Student: Which surface does this nanobody cover on its target, the bacterial UPF0102 protein E2O60_00695?

Target sequence: MAVNWNQSKGLHYENLAKKYLVQHGLALLKQNYHCRFGEIDLIMLQQEVLCFIEVKYRNSMKFGGAGSAIPVKKQKKIVKTAMFYIAENDRFKQHPVRFDALLIQQQTDRQTTGINWIQSAFYSE

Starting nanobody: QVQLVQSGGGLVQAGGSLRLSCAASVRISLLHIVGWYRQAPGKQRELVADIDSDDDTNYADSGKGRFTISRDNAKNTVYLQMNRLKPEDTAVYYCHALARLRGYSTAWGQGTQVTVSS

The predicted pose of the binder on its target:
Amino acid sequence: MAVNWNQSKGLHYENLAKKYLVQHGLALLKQNYHCRFGEIDLIMLQQEVLCFIEVKYRNSMKFGGAGSAIPVKKQKKIVKTAMFYIAENDRFKQHPVRFDALLIQQQTDRQTTGINWIQSAFYSE
Amino acid sequence: QVQLVQSGGGLVQAGGSLRLSCAASVRISLLHIVGWYRQAPGKQRELVADIDSDDDTNYADSGKGRFTISRDNAKNTVYLQMNRLKPEDTAVYYCHALARLRGYSTAWGQGTQVTVSS
């Protein structure tokens, strides 16, 4: 079996993000949800809030200001995918919704991995 | 808190037309995306069409070329114009929106029956 190195690394960081968020009280609903409109890395529930989470990994200190990492075109795909998920799962039709980013960054000291959880990561249109 | 009130629908002969309306209790600009879904008895709910705040539209193959989604900001309403209706279009139709108020939330309309007789 040939495992793509980039796929293995991506799964590793998604699992790290999942573990971090579970430790902060979120319950996993779905990992790697796909539909014809796009994909969502993690779908989780924080109390009554249905959270759609994009996981991003960076090797460098190149993160600019808070929450700026998700392009508008990607945001539209995530929104459409989330709507499709909600349409398939009636139990969430009255839940508040949030779109988060979880940024994983290796620090310059090379011995630590920083995690920055940005709740409500979509900026104004 | 967002309310979606549907109107239109009913019984129509095959080949006929109907326009469904979905009126919002908030300004339509706060609706990030609005979609029409339908569900026949015993079948899965399926997307028919959606429109986002930039007026980008998407259509399911089942209604492509026959159905048109649009919005009217002055009337706070999203429409689904359905032309050349077929008996297989018979279903309960629902509008579904993602709204941005103090956060994101979704809302569903109450549903309206569309029945197409042969």

Tutor: It covers a helix running from Lys76 past Met83 toward Asp90, the neighboring strand bearing Val97 and Phe99, and nearby loops. The nanobody's CDR2 aspartates face the helix's lysines, while CDR3 lies across hydrophobic residues of helix and strand. Numbering is sequential along each chain, with no antibody scheme. The structures are modeled, so every effect on binding is a prediction.

Student: What does Ser105Arg do in the binder's CDR3?

Tutor: It ranks higher. Serine only grazes the target's Val97, whereas arginine rests against Pro96, so its longer side chain probably adds useful contact. This becomes the working design.

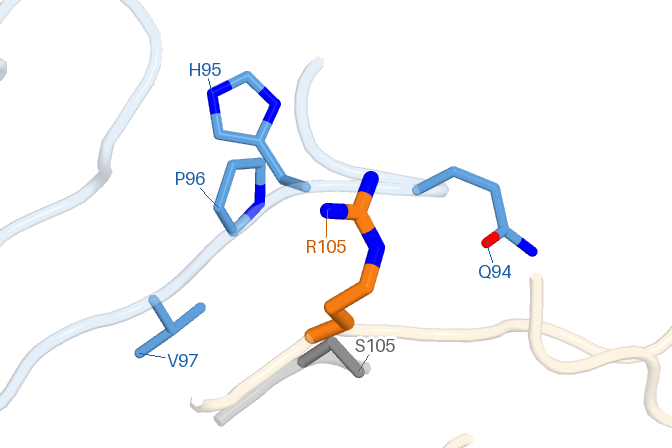
Ser105Arg beside target Gln94, His95, Pro96 and Val97, with the old side chain gray, the new one orange and target residues blue. Only one of the repeated predictions is pictured each time, with dashes for its possible hydrogen bonds; the discussion ignores those that don't recur across predictions.

Student: And Tyr104Arg next door?

Tutor: That variant comes out behind in the prediction. The backbone hydrogen bond to target Val97 survives, but the ring's packing against Val97 and Phe99 disappears, and binder His32, Leu98 and Thr106 lose contacts too. A flexible, charged side chain seems a poor cover for this hydrophobic patch. Tyrosine stays.

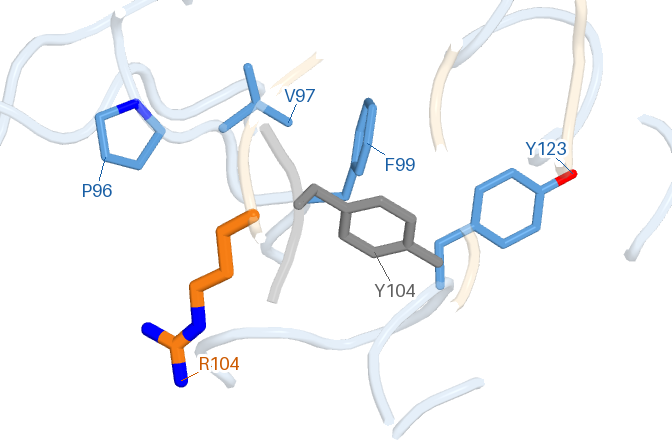
Tyr104Arg with target Pro96, Val97, Phe99 and Tyr123.

Student: What about Tyr104Trp together with Ile33Leu in CDR1?

Tutor: The predicted effect is positive, and both carry forward. Leu33 meets target Lys80 and Met83 as isoleucine does. Trp104 keeps tyrosine's contacts and extends to target Tyr123, whose backbone now hydrogen-bonds with binder Arg100. Binder His32 loses Val79, and Leu98 loses Val97. The broader ring may help, but this variant cannot separate the two changes.

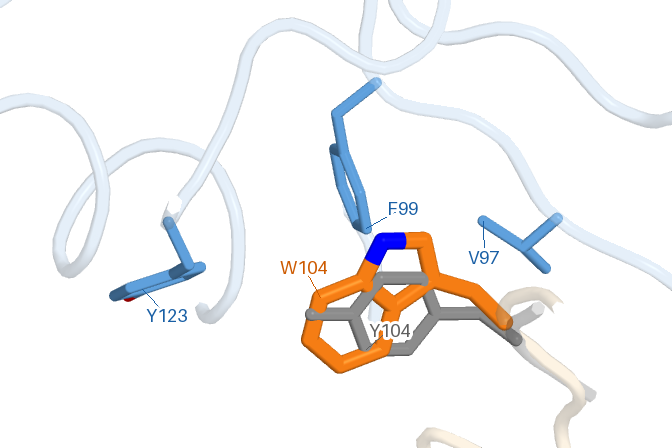
Tyr104Trp with target Val97, Phe99 and Tyr123.

Student: How do Leu98Tyr and Arg100Tyr fare together in CDR3?

Tutor: They rank far worse, and the model finds no reliable placement for the binder. In the working design, Leu98 sits against target Met83 and Phe99, and Arg100 bonds to the Tyr123 backbone. Burying a hydroxyl or losing that bond could each hurt, though there are no trustworthy new contacts to check. Neither change is kept.

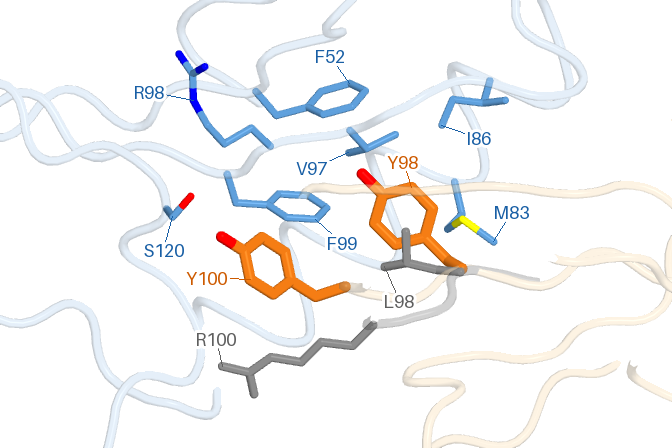
Leu98Tyr and Arg100Tyr laid onto the earlier design's pose, with target Phe52, Met83, Ile86, Val97, Arg98, Phe99 and Ser120.

Student: Suppose Asp50Lys in CDR2 is paired with Arg105Thr?

Tutor: The pair comes out far behind in the prediction, again without a dependable pose, and is dropped. Asp50 forms a salt bridge with target Lys80, so lysine would put like charges together. Arg105 by now only brushes target His95, Pro96 and Val97. Repulsion is the likelier culprit, but the changes aren't isolated.

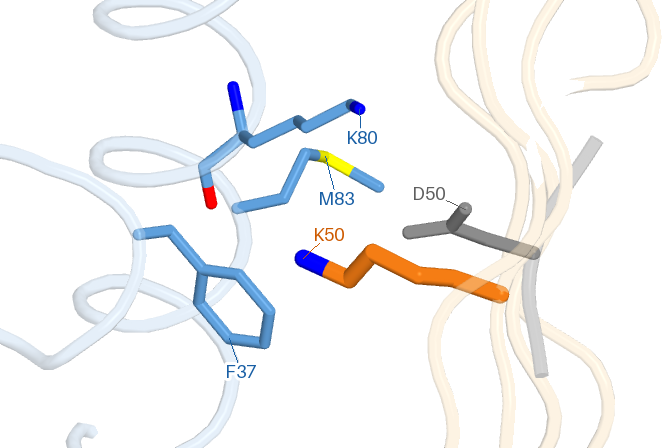
Asp50Lys with target Phe37, Lys80 and Met83.

Student: What happens with Gly103Leu in CDR3?

Tutor: It ranks better and joins the working design. Glycine makes no lasting contact, while leucine lies against target Pro96, plausibly a good nonpolar match. Elsewhere, binder Arg45 and His96 gain contacts with Ala87, and Arg100 leans on Tyr123, although Thr106 gives up its hydrogen bonds to target His95.

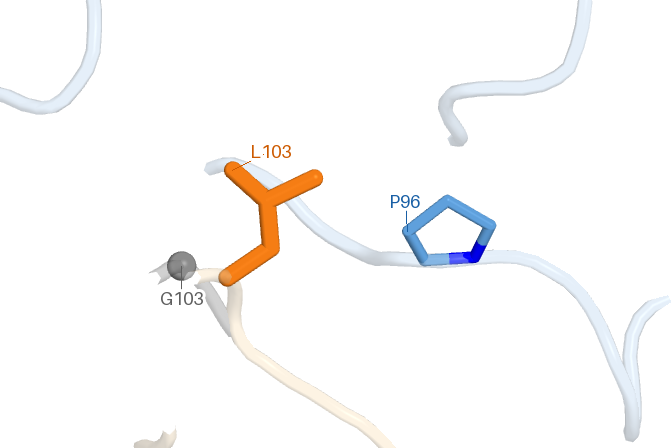
Gly103Leu with target Pro96.

Student: And Asp54Trp in CDR2?

Tutor: The ranking is about level. A salt bridge to target Lys76 is exchanged for packing against Val72, Lys76 and Tyr123, while binder Arg100 stops leaning on Tyr123. Gains and losses may cancel, especially with binder Asp52 and Asp56 also serving Lys76. Asp54 remains.

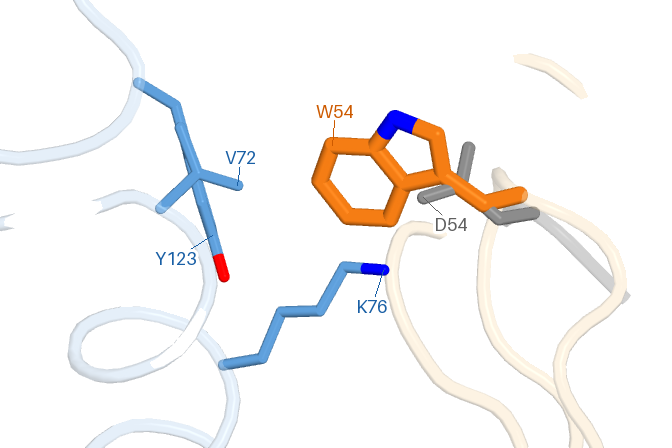
Asp54Trp with target Val72, Lys76 and Tyr123.

Student: What about Asn58Asp in CDR2 with Leu98Phe?

Tutor: This variant comes out ahead in the prediction, and both changes are adopted. Asn58 hardly reaches target Phe37 and Lys80, but aspartate forms a salt bridge with Lys80. Phe98 keeps leucine's partners, Met83 and Phe99, and adds Val79, Ala82, Ile86 and Val97, apparently filling the pocket between helix and strand. Binder Leu103 also gains target Arg98, Trp104 gains Val79, and Thr106 gains Ile86. Either change could contribute.

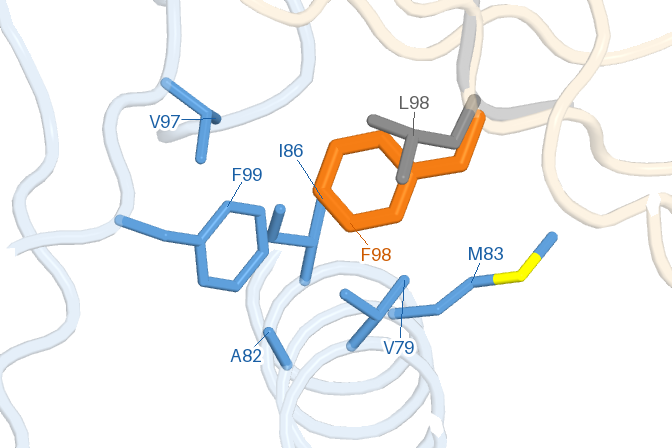
Leu98Phe with target Val79, Ala82, Met83, Ile86, Val97 and Phe99.

Student: Then what does Phe98Tyr do?

Tutor: It ranks far lower, so phenylalanine stays. The ring still touches target Val79, Met83, Val97 and Phe99 but loses Ala82 and Ile86. Binder His96, Arg100 and Leu103 also shed contacts, though Trp108 gains one with Lys93. The pocket probably cannot accommodate a polar hydroxyl, which would also fit the earlier variant containing Tyr98.

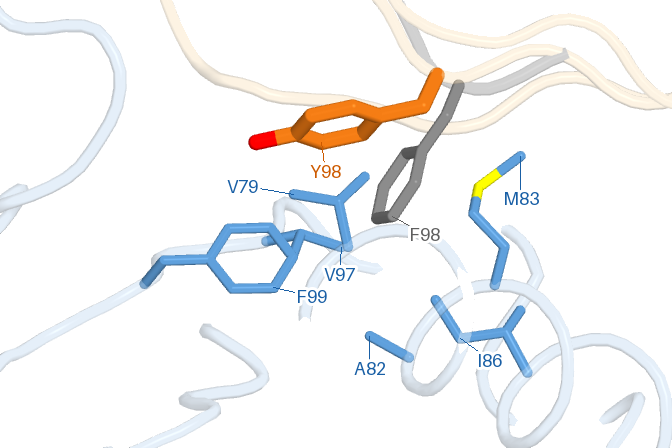
Phe98Tyr with target Val79, Ala82, Met83, Ile86, Val97 and Phe99.

Student: How does Asp56Glu compare in CDR2?

Tutor: The predicted effect is roughly neutral. Either acid forms the salt bridge with target Lys76, whose flexible side chain can presumably adjust to the extra length. The working design keeps Asp56.

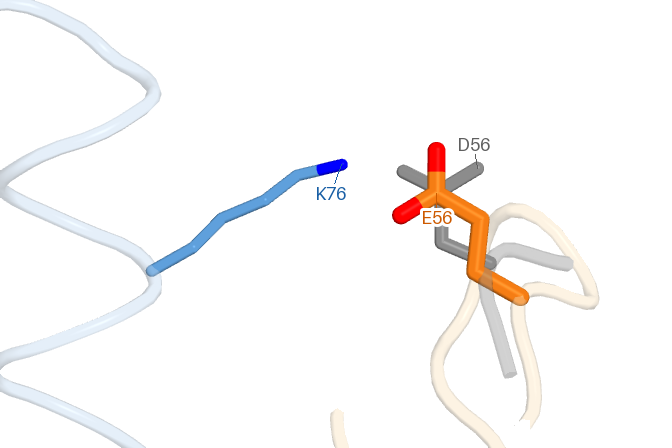
Asp56Glu with target Lys76.

Student: And Ala99Thr in the binder's CDR3?

Tutor: Its predicted effect is negative, and alanine is retained. Neither side chain steadily touches the target, so direct contacts don't explain this. Neighboring Arg100 stops resting on Tyr123 and gains a hydrogen bond to the target's Phe122 backbone, hinting that the branched threonine shifts the loop.

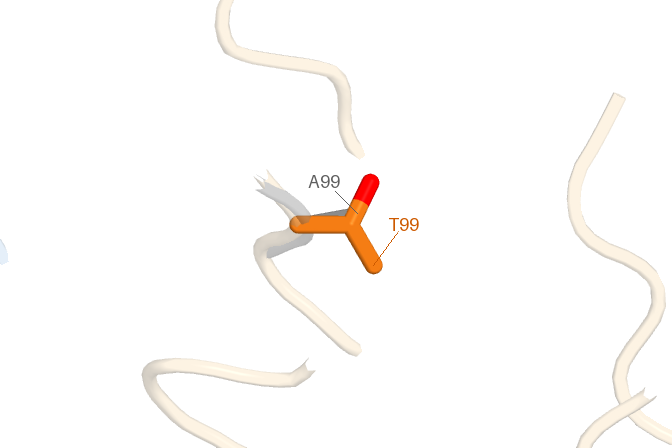
Ala99Thr, with no target residue close enough to be drawn.

Student: What does Trp104Phe do?

Tutor: It ranks lower. Phenylalanine preserves the backbone bond to target Val97 and still meets Val97, Phe99 and Tyr123, but it falls short of Val79. Binder Leu103 picks up Val49, yet the smaller ring seems to cover the patch less well. Tryptophan stays.

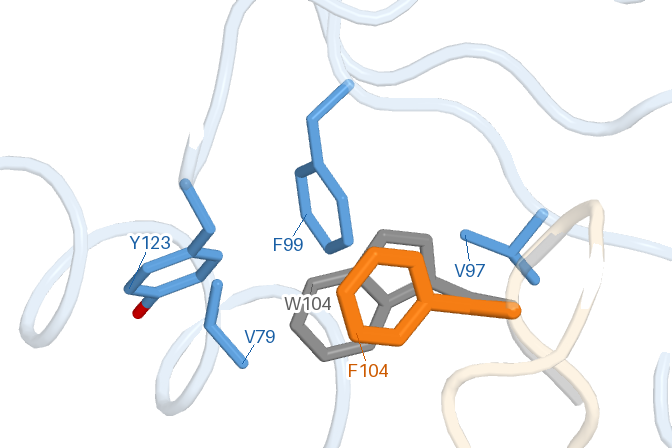
Trp104Phe with target Val79, Val97, Phe99 and Tyr123.

Student: What about His96Ile in CDR3?

Tutor: It ranks about the same. Both side chains lie against target Met83 and Ala87, suggesting that bulk matters here more than histidine's polarity. Binder Trp108 gains Ile86 and Asp90, and Arg100 bonds to the Phe122 backbone, without a clear predicted benefit. His96 is kept.

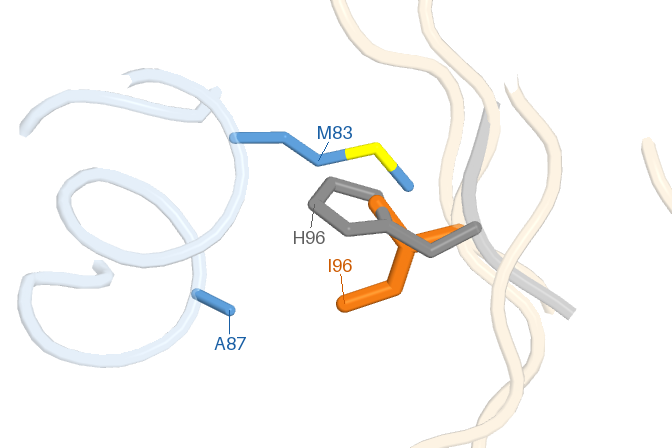
His96Ile with target Met83 and Ala87.

Student: And Trp104Ile?

Tutor: That comes out far behind in the prediction and is set aside. Like phenylalanine, isoleucine keeps the backbone bond and touches target Val97, Phe99 and Tyr123 while missing Val79. In addition, binder His96 loses Ala87, Phe98 loses Val97, and Leu103 loses Arg98. Hydrophobicity alone seems insufficient; a broad, flat ring may also brace the surrounding loop.

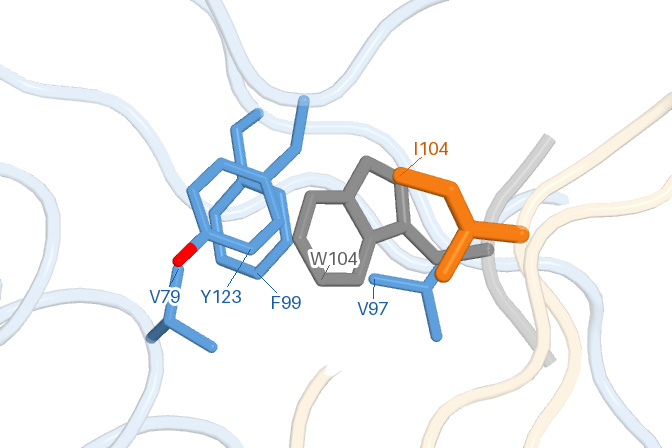
Trp104Ile with target Val79, Val97, Phe99 and Tyr123.

Student: How does Asp58Phe fare?

Tutor: The ranking is essentially unchanged. The salt bridge to target Lys80 gives way to a ring lying against Phe37, apparently an even trade. Asp58 stays, but this suggests its charge is dispensable and that Phe98 supplies much of their joint gain.

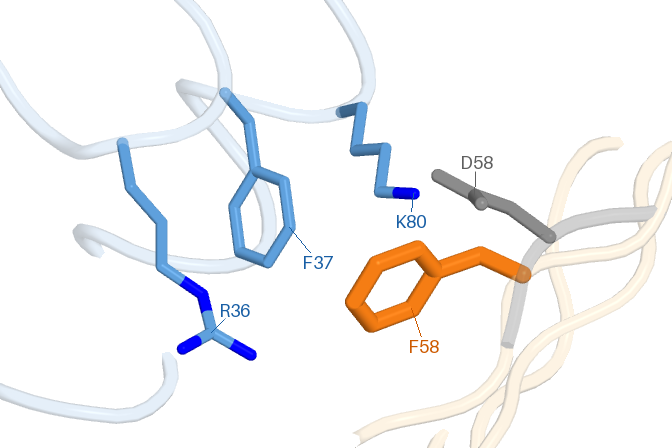
Asp58Phe with target Arg36, Phe37 and Lys80.

Student: Which design is best overall?

Tutor: The one carrying Ile33Leu, Asn58Asp, Leu98Phe, Gly103Leu, Tyr104Trp and Ser105Arg. It ranks far higher than the start, with a confidently modeled interface.

Final sequence: QVQLVQSGGGLVQAGGSLRLSCAASVRISLLHLVGWYRQAPGKQRELVADIDSDDDTDYADSGKGRFTISRDNAKNTVYLQMNRLKPEDTAVYYCHAFARLRLWRTAWGQGTQVTVSS

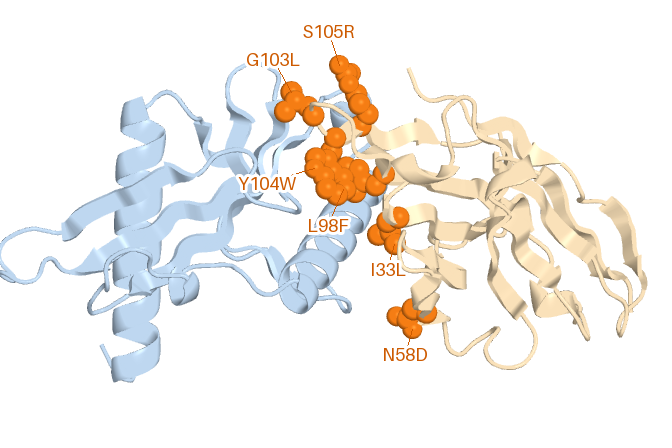
The whole final complex, with the target pale blue, the binder pale orange and side chains that differ from the start as orange spheres.

Student: So what does this target want from a binder?

Tutor: The predictions favor a hydrophobic center built on CDR3. Binder position 98 is best served by phenylalanine, in the pocket lined by target Val79, Ala82, Met83, Ile86, Val97 and Phe99. Position 104 prefers tryptophan, spanning Val79 to Tyr123 with its backbone bonded to Val97. Leu103 and Arg105 help beside the target's Pro96.

Around that center, acidic CDR2 residues complement target Lys76 and Lys80, and framework Arg45 pairs with Asp90. Position 56 accepts either acid, 54 and 58 each tolerate an aromatic replacement, and 96 takes histidine or isoleucine.

The predictions argue against tyrosine at 98, a smaller or charged side chain at 104, and threonine at 99. A positive charge at 50, facing Lys80, also looks risky, though that evidence comes from a paired change.